# Nanobody changes against a Paenibacillaceae DUF2642 protein

Target, a DUF2642 domain-containing protein from Paenibacillaceae (possibly one domain of it): MKTSAEIDLLQLKMAVTLQHEVVVKLFTGDMMTGIPKWNKNPKGVQIRTVEGAVWVLLEEIEHVTRIIPFKS

Starting nanobody: QVQLVESGGALVQPGGSLRLSCAASGFTSSISIMRWYRQAPGKEREWVAGIFVRNGRTSYEDSVKGRFTISRDDARNTVYLQMNSLKPEDTAVYYCAALILLGRYGGGFREYWGQGTQVTVSS

Modelled complex:
């Protein structure tokens, strides 16, 4: 059985590959929405939002929801 | 005017300790996350430690876990980095950064940087 953290990481990996947006909830309660991108430091992920890109640590993330485009 | 001012950088012997401070002033929005970064000569800036302002949750780069402690004084809007068991490879300019997350609106943010403070661990 996969842990919550393993499920969230899988969601991020899929979102990077498929260029889906994610909603990332941090342990602060703050949320951000954007398209994730990996960078050099494997401890975090860049979230490309409408305001710009912000780097967050994977361990700061409480939950990841992937936004899947509606199929037409 | 928004300012982050680092202080406490010094020359120390291997095994020694230092406490860095980062004083934040002029902020009108709540800071969400305070972080320390460092940049050694000829290297890219790297993340060292972070603290969530509201709940105090901390995080650390693996190479500093158990040696460095990030903490915050809520009343003074000041973040500290206690550095113990210092090694020559800890030599760098240490930068404080503040990240303001503008809620759930769609990911607005602002990121502010200090000027840095030099830490040198002599061999």
């Amino acid at each position: 059985m996969k842990t919550s953290a393993e499920i969230d990481l899988l969601q991020l990996k899929m979102a990077v590959t498929l260029q889906h947006e994610v909603v990332v909830k941090l342990f602060t309660g703050d949320m951000m929405t954007g398209i994730p991108k990996w960078n050099k430091n494997p401890k975090g992920v860049q979230i490309r939002t409408v305001e710009g890109a912000v780097w967050v640590l994977l361990e700061e993330i409480e939950h990841v929801t992937r936004i899947i485009p509606f199929k037409s | 005017q928004v300012q982050l001012v680092e202080s406490g950088g010094a020359l120390v012997q291997p095994g020694g300790s230092l406490r860095l401070s980062c004083a934040a002033s002029g902020f009108t929005s709540s800071i969400s996350i305070m972080r320390w970064y460092r940049q050694a000569p000829g290297k890219e800036r790297e993340w060292v430690a972070g603290i969530f302002v509201r709940n105090g949750r901390t995080s650390y780069e693996d190479s500093v876990k158990g040696r460095f402690t990030i903490s915050r004084d809520d009343a003074r809007n000041t973040v500290y980095l206690q550095m113990n068991s210092l090694k020559p490879e800890d030599t760098a300019v240490y930068y404080c950064a503040a990240l303001i997350l503008l809620g759930r609106y769609g990911g607005g943010f602002r990121e502010y940087w200090g000027q840095g403070t030099q830490v040198t661990v002599s061999s």

The target site combined hydrophobic strand residues (Leu26, Met32, Val54, Trp55, Leu57) with acidic groups on a strand (Asp30), a loop (Glu51) and a helix (Glu59, Glu60). Numbering is sequential along each chain rather than by an antibody scheme, and residues belong to the binder unless marked as the target's.

All structures and outcomes were computed, with each verdict resting on a predicted interface's score rather than an experiment. Each step was compared with the parent, the best design up to then. The starting nanobody had no reliably predicted placement on the target.

## Step 1: Asp108 and Met109

With aspartate in place of Gly108 and methionine in place of Phe109, both in CDR3, the modelled interface deteriorated. Neither parent nor variant was placed reliably, so contacts could not explain why.

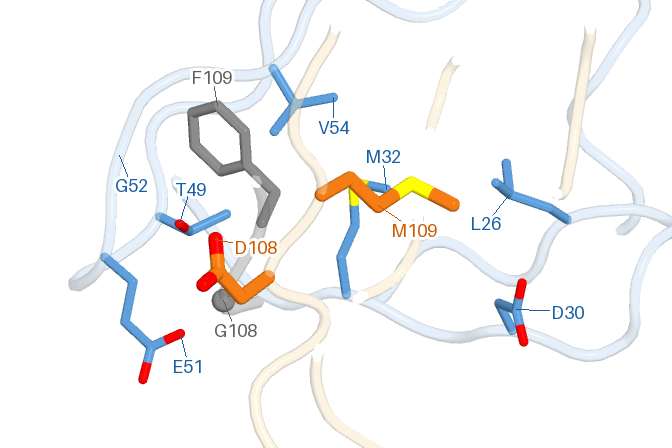
Asp108 and Met109 near target Leu26, Met32 and Glu51, with old side chains gray, new ones orange and target residues blue. In every panel, a dashed line is a polar contact in that particular model; only those that persist from model to model count as bonds in the text.

## Step 2: Tyr52, Ser103 and Met109

Tyrosine in place of Phe52 (CDR2), with serine in place of Gly103 and methionine in place of Phe109 (CDR3), left the score about level. A pose did emerge: Tyr52 lay against target Phe27, Thr28 and Glu60, and Met109 against target Leu26, Asp30 and Met32. Ser103 had no consistent partner. The changes were not kept.

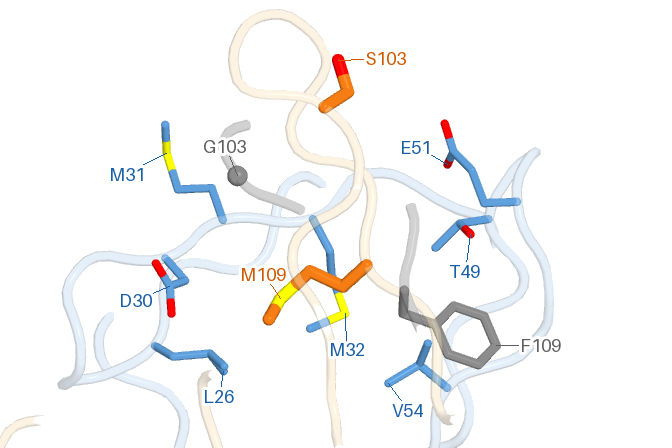
Met109 and Ser103 with target Leu26, Met32 and Glu51.

## Step 3: Asn32 and Thr107

Asparagine in place of Ser32 (CDR1) and threonine in place of Gly107 (CDR3) gave a design inferior by the score. Its placement was too uncertain to suggest a cause.

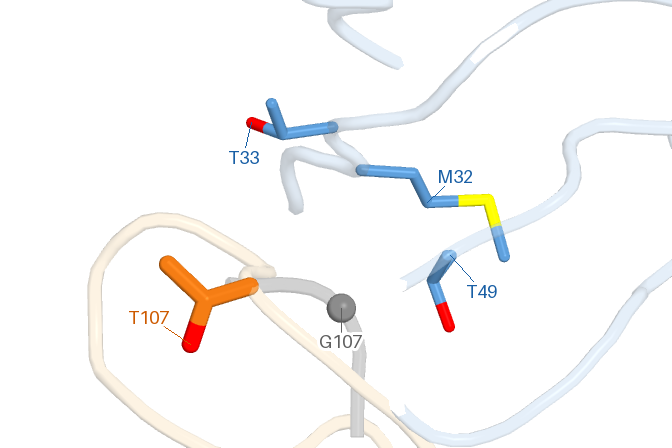
Thr107 with target Met32, Thr33 and Thr49.

## Step 4: Asn59 and Gly104

The score was essentially unchanged with asparagine in place of Ser59 (CDR2) and glycine in place of Arg104 (CDR3). The pose remained unresolved, and the parent stayed.

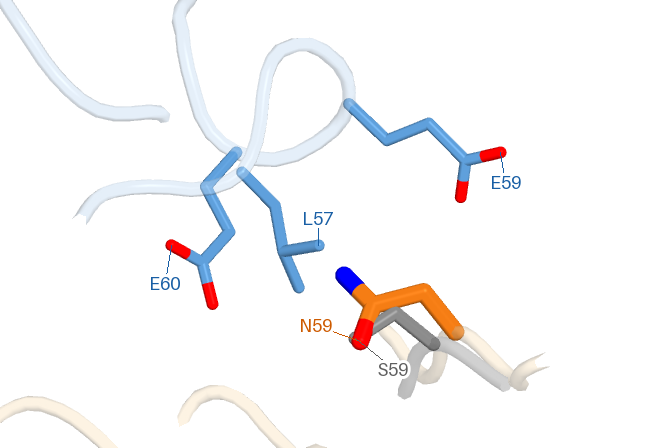
Asn59 with target Leu57, Glu59 and Glu60.

## Step 5: Lys35, Leu52 and Ile103

This step put lysine in place of Arg35, leucine in place of Phe52 and isoleucine in place of Gly103, one per CDR. The modelled interface deteriorated, with no dependable contacts to interpret.

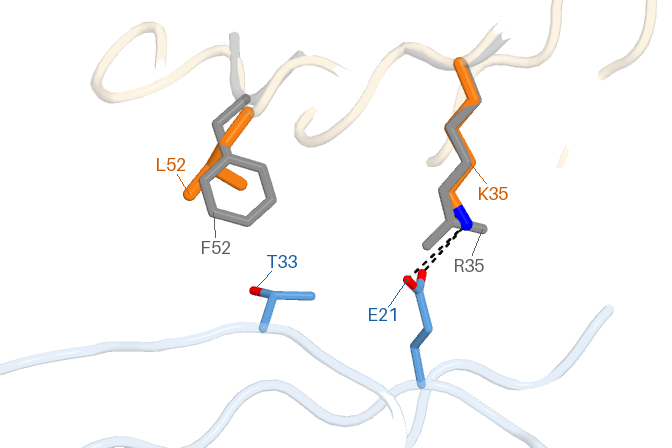
Leu52 and Lys35 with target Glu21 and Thr33, the old binder overlaid on the new pose.

## Step 6: Arg52 and Lys108

Arginine in place of Phe52 (CDR2) and lysine in place of Gly108 (CDR3) scored much like the parent and were dropped. Despite the site's acidic groups, these added positive charges did not settle the pose.

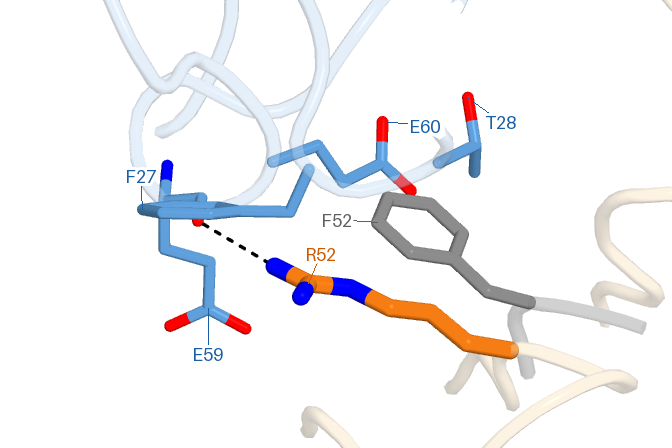
Arg52 with target Phe27, Thr28, Glu59 and Glu60.

## Step 7: Tyr52 and Leu54

In CDR2, tyrosine in place of Phe52 and leucine in place of Arg54 made no real difference to the score, and the parent stayed. Unlike in step 2, Tyr52 came with no credible placement.

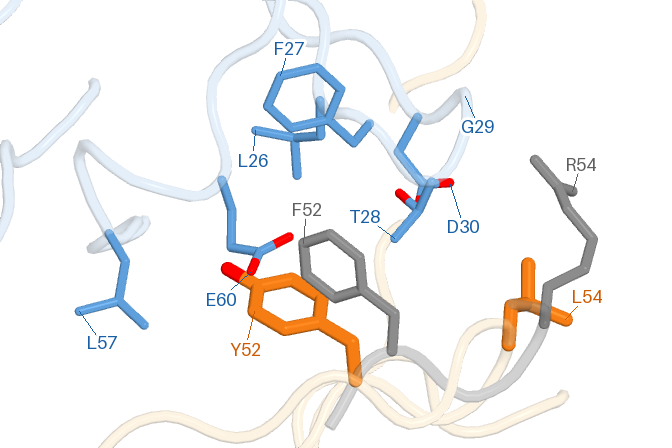
Tyr52 and Leu54 with target Phe27, Thr28 and Asp30.

## Step 8: Ile106 and Leu107

A CDR3 with isoleucine in place of Gly106 and leucine in place of Gly107 was inferior by the score. The added hydrophobic bulk yielded no clear pose, leaving the loss unexplained.

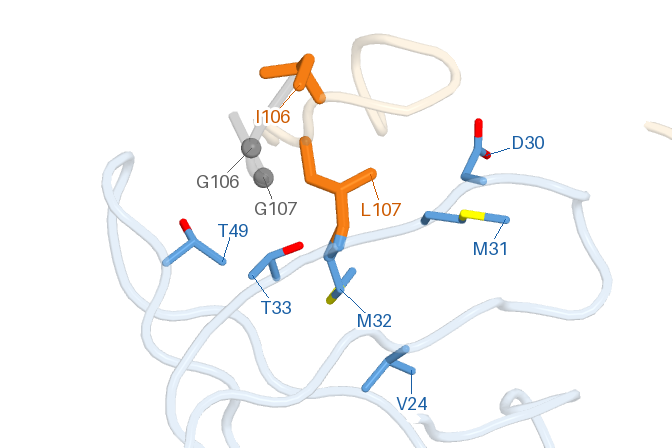
Ile106 and Leu107 with target Met31, Met32 and Thr33.

## Step 9: Arg107 and Met109

With arginine in place of Gly107 and methionine in place of Phe109, the modelled interface improved, and this became the parent. CDR3 now had a defined position. Arg107 rested on target Thr33, and their backbones shared a hydrogen bond. Met109 lay against target Leu26, Met32 and Val54, its backbone hydrogen-bonded to target Thr49.

Flexible methionine plausibly suited that hydrophobic patch. It had brought no gain in the combinations of steps 1 and 2, however, so the credit went to the pair.

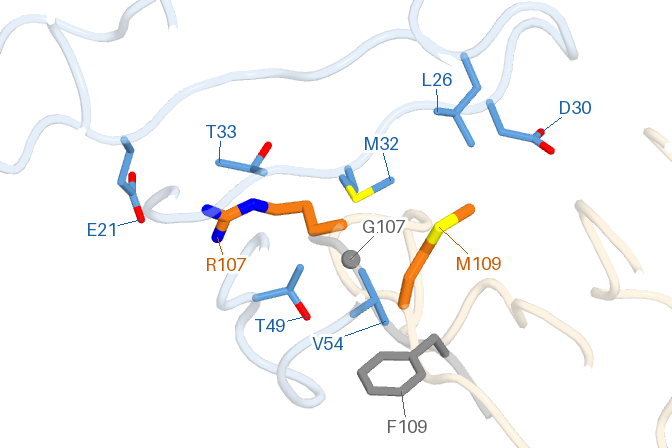
Arg107 and Met109 with target Leu26, Met32, Thr33 and Val54.

## Step 10: Tyr33, Ile55 and Lys102

Tyrosine in place of Ile33 (CDR1), isoleucine in place of Asn55 (CDR2) and lysine in place of Leu102 (CDR3) proved inferior by the score. In the parent, Ile33 met target Glu60, Leu102 met target Glu51, and Asn55 hydrogen-bonded to the backbone of target Phe27. The variant lost its defined pose, and any of the changes could have been responsible.

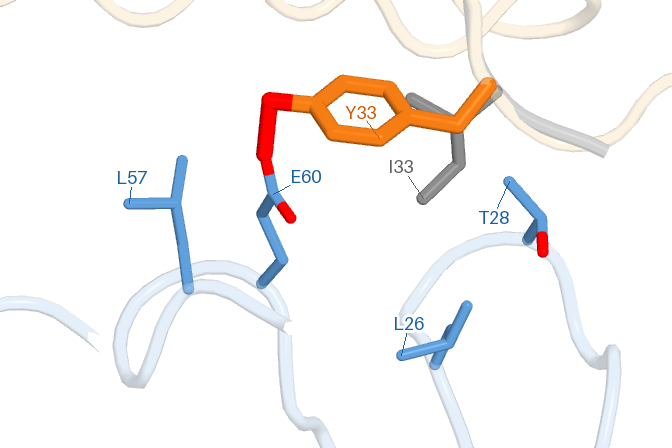
Tyr33 with target Leu26, Thr28, Leu57 and Glu60.

## Step 11: Ser103 and Arg106

With serine in place of Gly103 and arginine in place of Gly106, the modelled interface improved greatly, and both CDR3 changes were kept. The glycines had only grazed target Glu51 and Met31, respectively. Now Ser103 sat against target Glu51 and Arg106 against target Val50. Arg107 also reached target Val23 and Met31, and framework Glu44 reached target Lys40. Replacing the flexible glycines may have steadied the loop and seated the whole nanobody more closely.

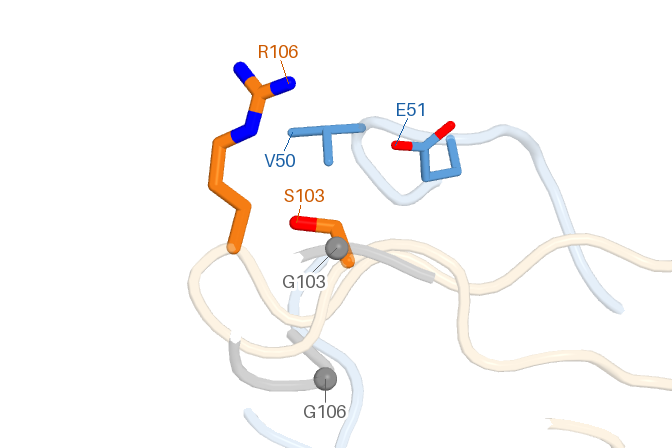
Ser103 and Arg106 with target Val50 and Glu51, the old binder overlaid on the new pose.

## Step 12: Met59 and Val100

Methionine in place of Ser59 (CDR2) and valine in place of Ile100 (CDR3) were superior by the score and were carried forward. Ser59 had skimmed target Leu57 and Glu59, whereas Met59 lay along target Glu59 and Glu60, probably using its length to reach their aliphatic stems. Position 100 had no lasting contact before or after, though an indirect effect remained possible.

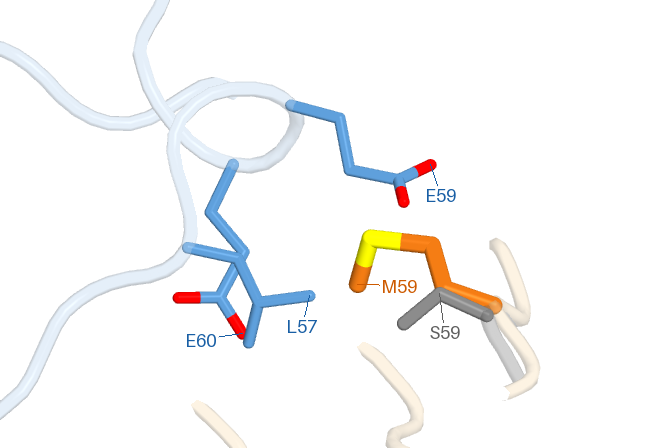
Met59 with target Leu57, Glu59 and Glu60.

## Step 13: Ser59, Gly103 and Ser107

With serine in place of Met59, glycine in place of Ser103 and serine in place of Arg107, the modelled interface deteriorated sharply. Position 59 lost target Glu60, and Gly103 hardly reached target Glu51. Ser107 kept the backbone bond to target Thr33 but none of arginine's packing. Arg106 also left target Val50, although Met109 regained target Val54. The losses were too scattered to blame on one change.

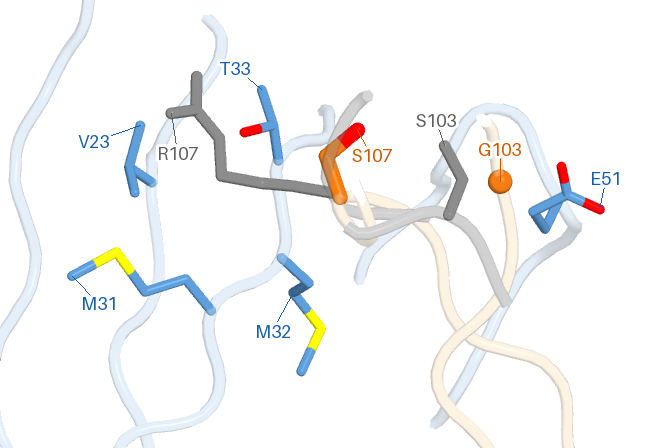
Ser107 and Gly103 with target Val23, Met31, Thr33 and Glu51.

## Step 14: Tyr55, Phe99 and Tyr102

Tyrosine in place of Asn55 (CDR2), with phenylalanine in place of Leu99 and tyrosine in place of Leu102 (CDR3), was far inferior by the score. Asn55 had brushed target Phe27, while Leu99 and Leu102 had leaned on target Val54 and Glu51, respectively. No reliable pose survived, perhaps because there was too little room for the aromatic rings.

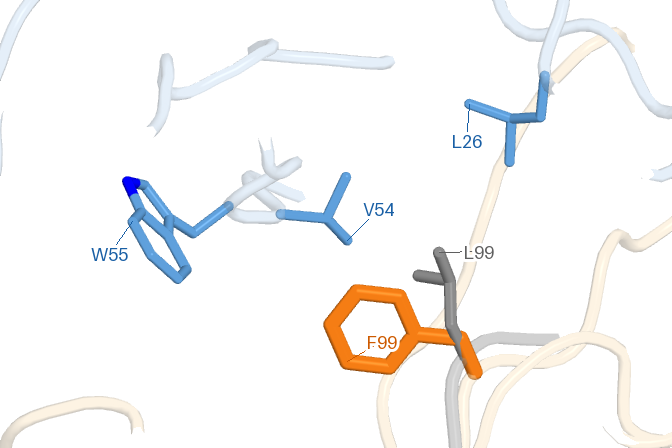
Phe99 with target Leu26, Val54 and Trp55.

## Step 15: Lys54 and Gly107

Lysine in place of Arg54 (CDR2) and glycine in place of Arg107 (CDR3) left the score about level, so the parent stayed. Lys54 gave up a salt bridge with target Asp30 and a hydrogen bond to the backbone of target Thr28. Gly107 retained only the backbone bond to target Thr33, while Met109 gained target Asp30 and Val54. Both arginine side chains thus seemed dispensable here, unless the new packing compensated.

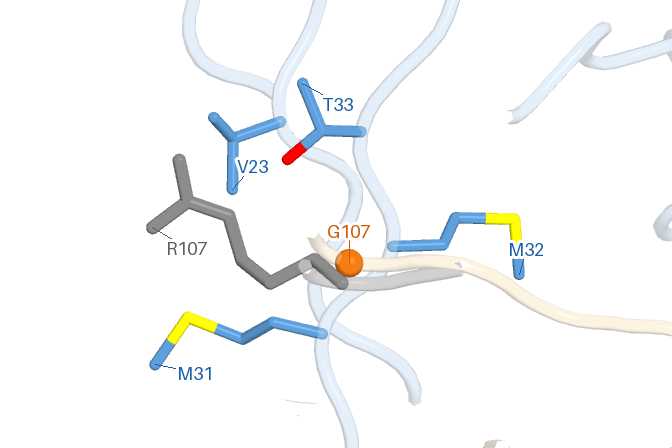
Gly107 with target Val23, Met31, Met32 and Thr33.

## Step 16: Tyr108 and Gly110

With tyrosine in place of Gly108 and glycine in place of Arg110, both in CDR3, the modelled interface deteriorated. Tyr108 firmed up faint contacts with target Thr49, Val50 and Glu51. However, Arg110's salt bridge to target Glu51 vanished, as did its hydrogen bond to that residue's backbone. Arg106 also lost target Val50, and Met109 its bond to target Thr49. These losses may have outweighed the new packing.

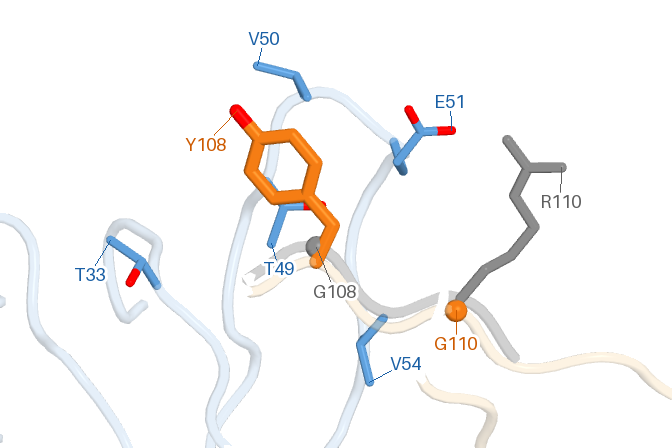
Tyr108 and Gly110 with target Thr49, Val50, Glu51 and Val54.

## Step 17: Arg103 and Tyr106

Arginine in place of Ser103 and tyrosine in place of Arg106 made the design inferior by the score. Arg103 did not keep serine's contact with target Glu51, despite the complementary charge. Tyr106 only skimmed target Thr33 and Val50, where arginine had sat against the valine. CDR3 appeared to fit this target loop more loosely.

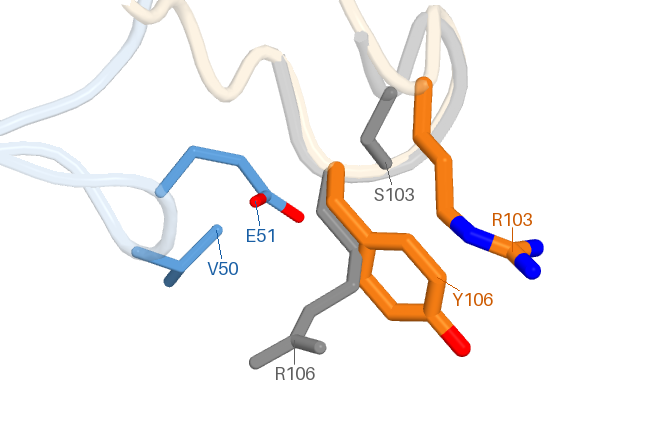
Arg103 and Tyr106 with target Val50 and Glu51.

## Step 18: Phe29, Gly101 and Thr108

Phenylalanine in place of Ser29 (CDR1), with glycine in place of Leu101 and threonine in place of Gly108 (CDR3), improved the modelled interface and gave the next parent. Where glycine had made only glancing contact, Thr108 pressed against target Glu51 and hydrogen-bonded to it, as suits a hydroxyl beside a carboxylate. Arg106 also gained that glutamate.

Gly101 largely gave up leucine's contact with target Asp30, which Met109 picked up. Ser32 lost hydrogen bonds to target Thr28 and Asp30, Leu99 lost target Val54, and position 29 still had no steady partner. Thr108 was a plausible contributor but was not tested alone.

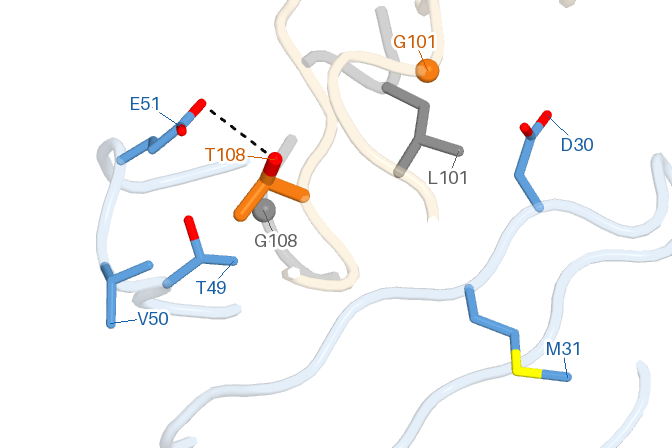
Thr108 and Gly101 with target Asp30, Val50 and Glu51.

## Step 19: Ser59 and Tyr109

Serine in place of Met59 and tyrosine in place of Met109 were markedly inferior by the score. Ser59 again lost target Glu60. Tyr109 kept methionine's partners, adding target Val54 and a hydrogen bond to target Asp30. Arg54 bonded to the backbone of target Thr28 and Leu99 regained target Val54, but Thr108 lost its bond to target Glu51. The added contacts apparently failed to offset the losses at the glutamates.

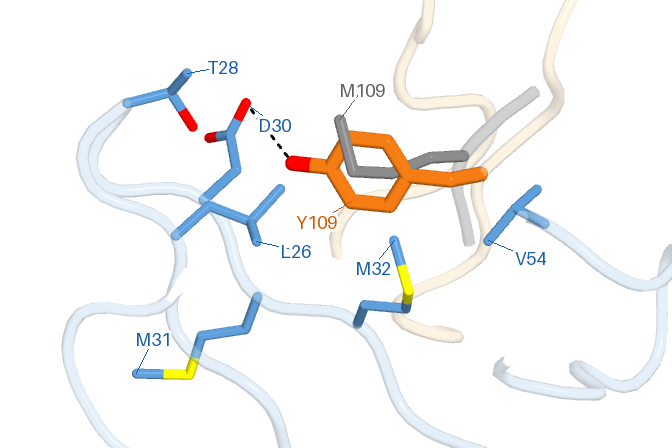
Tyr109 with target Leu26, Asp30, Met32 and Val54.

## The final design

The best design came from step 18: QVQLVESGGALVQPGGSLRLSCAASGFTFSISIMRWYRQAPGKEREWVAGIFVRNGRTMYEDSVKGRFTISRDDARNTVYLQMNSLKPEDTAVYYCAALVGLSRYRRTMREYWGQGTQVTVSS

It carried Phe29, Met59, Val100, Gly101, Ser103, Arg106, Arg107, Thr108 and Met109. Its interface was confidently predicted and far superior to the start by the score.

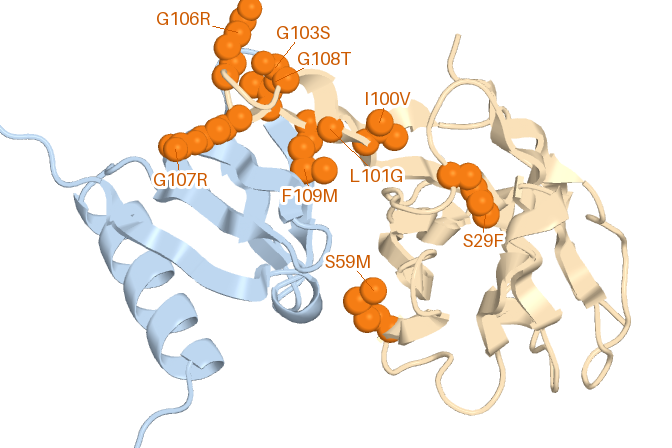
The final complex, with the target pale blue, the binder pale orange and side chains that differ from the start as orange spheres.

## What the predictions favored

The predictions favored a CDR3 spanning the target's strands and its Glu51 loop. Flexible, hydrophobic Met109 covered target Leu26, Asp30 and Met32. Position 107 bonded through its backbone to target Thr33, with arginine's packing apparently optional. Around target Glu51, the favored set was aliphatic Leu102, salt-bridging Arg106 and small, hydrogen-bonding Thr108. Once a pose was established, designs with serine at 103 outscored those with glycine or arginine.

At the target's helix, the predictions favored a long side chain such as methionine at 59, since both returns to serine accompanied large losses. Unchanged residues completed the interface. Ile33 and Phe52 met target Thr28 and Glu60, Arg35 formed a salt bridge with target Glu60, and Arg57 bonded to the backbone of target Glu59. In the framework, Trp47 covered target Trp55 and Leu57, while Glu44 and Asp62 paired with target Lys40 and Lys43.

Combinations to avoid included those putting aromatic rings at 33, 55, 99, 102 or 106, tyrosine at 109 with serine at 59, and tyrosine at 108 with the loss of Arg110. Every step combined changes, so these predicted preferences are firmer for the combinations than for any single residue.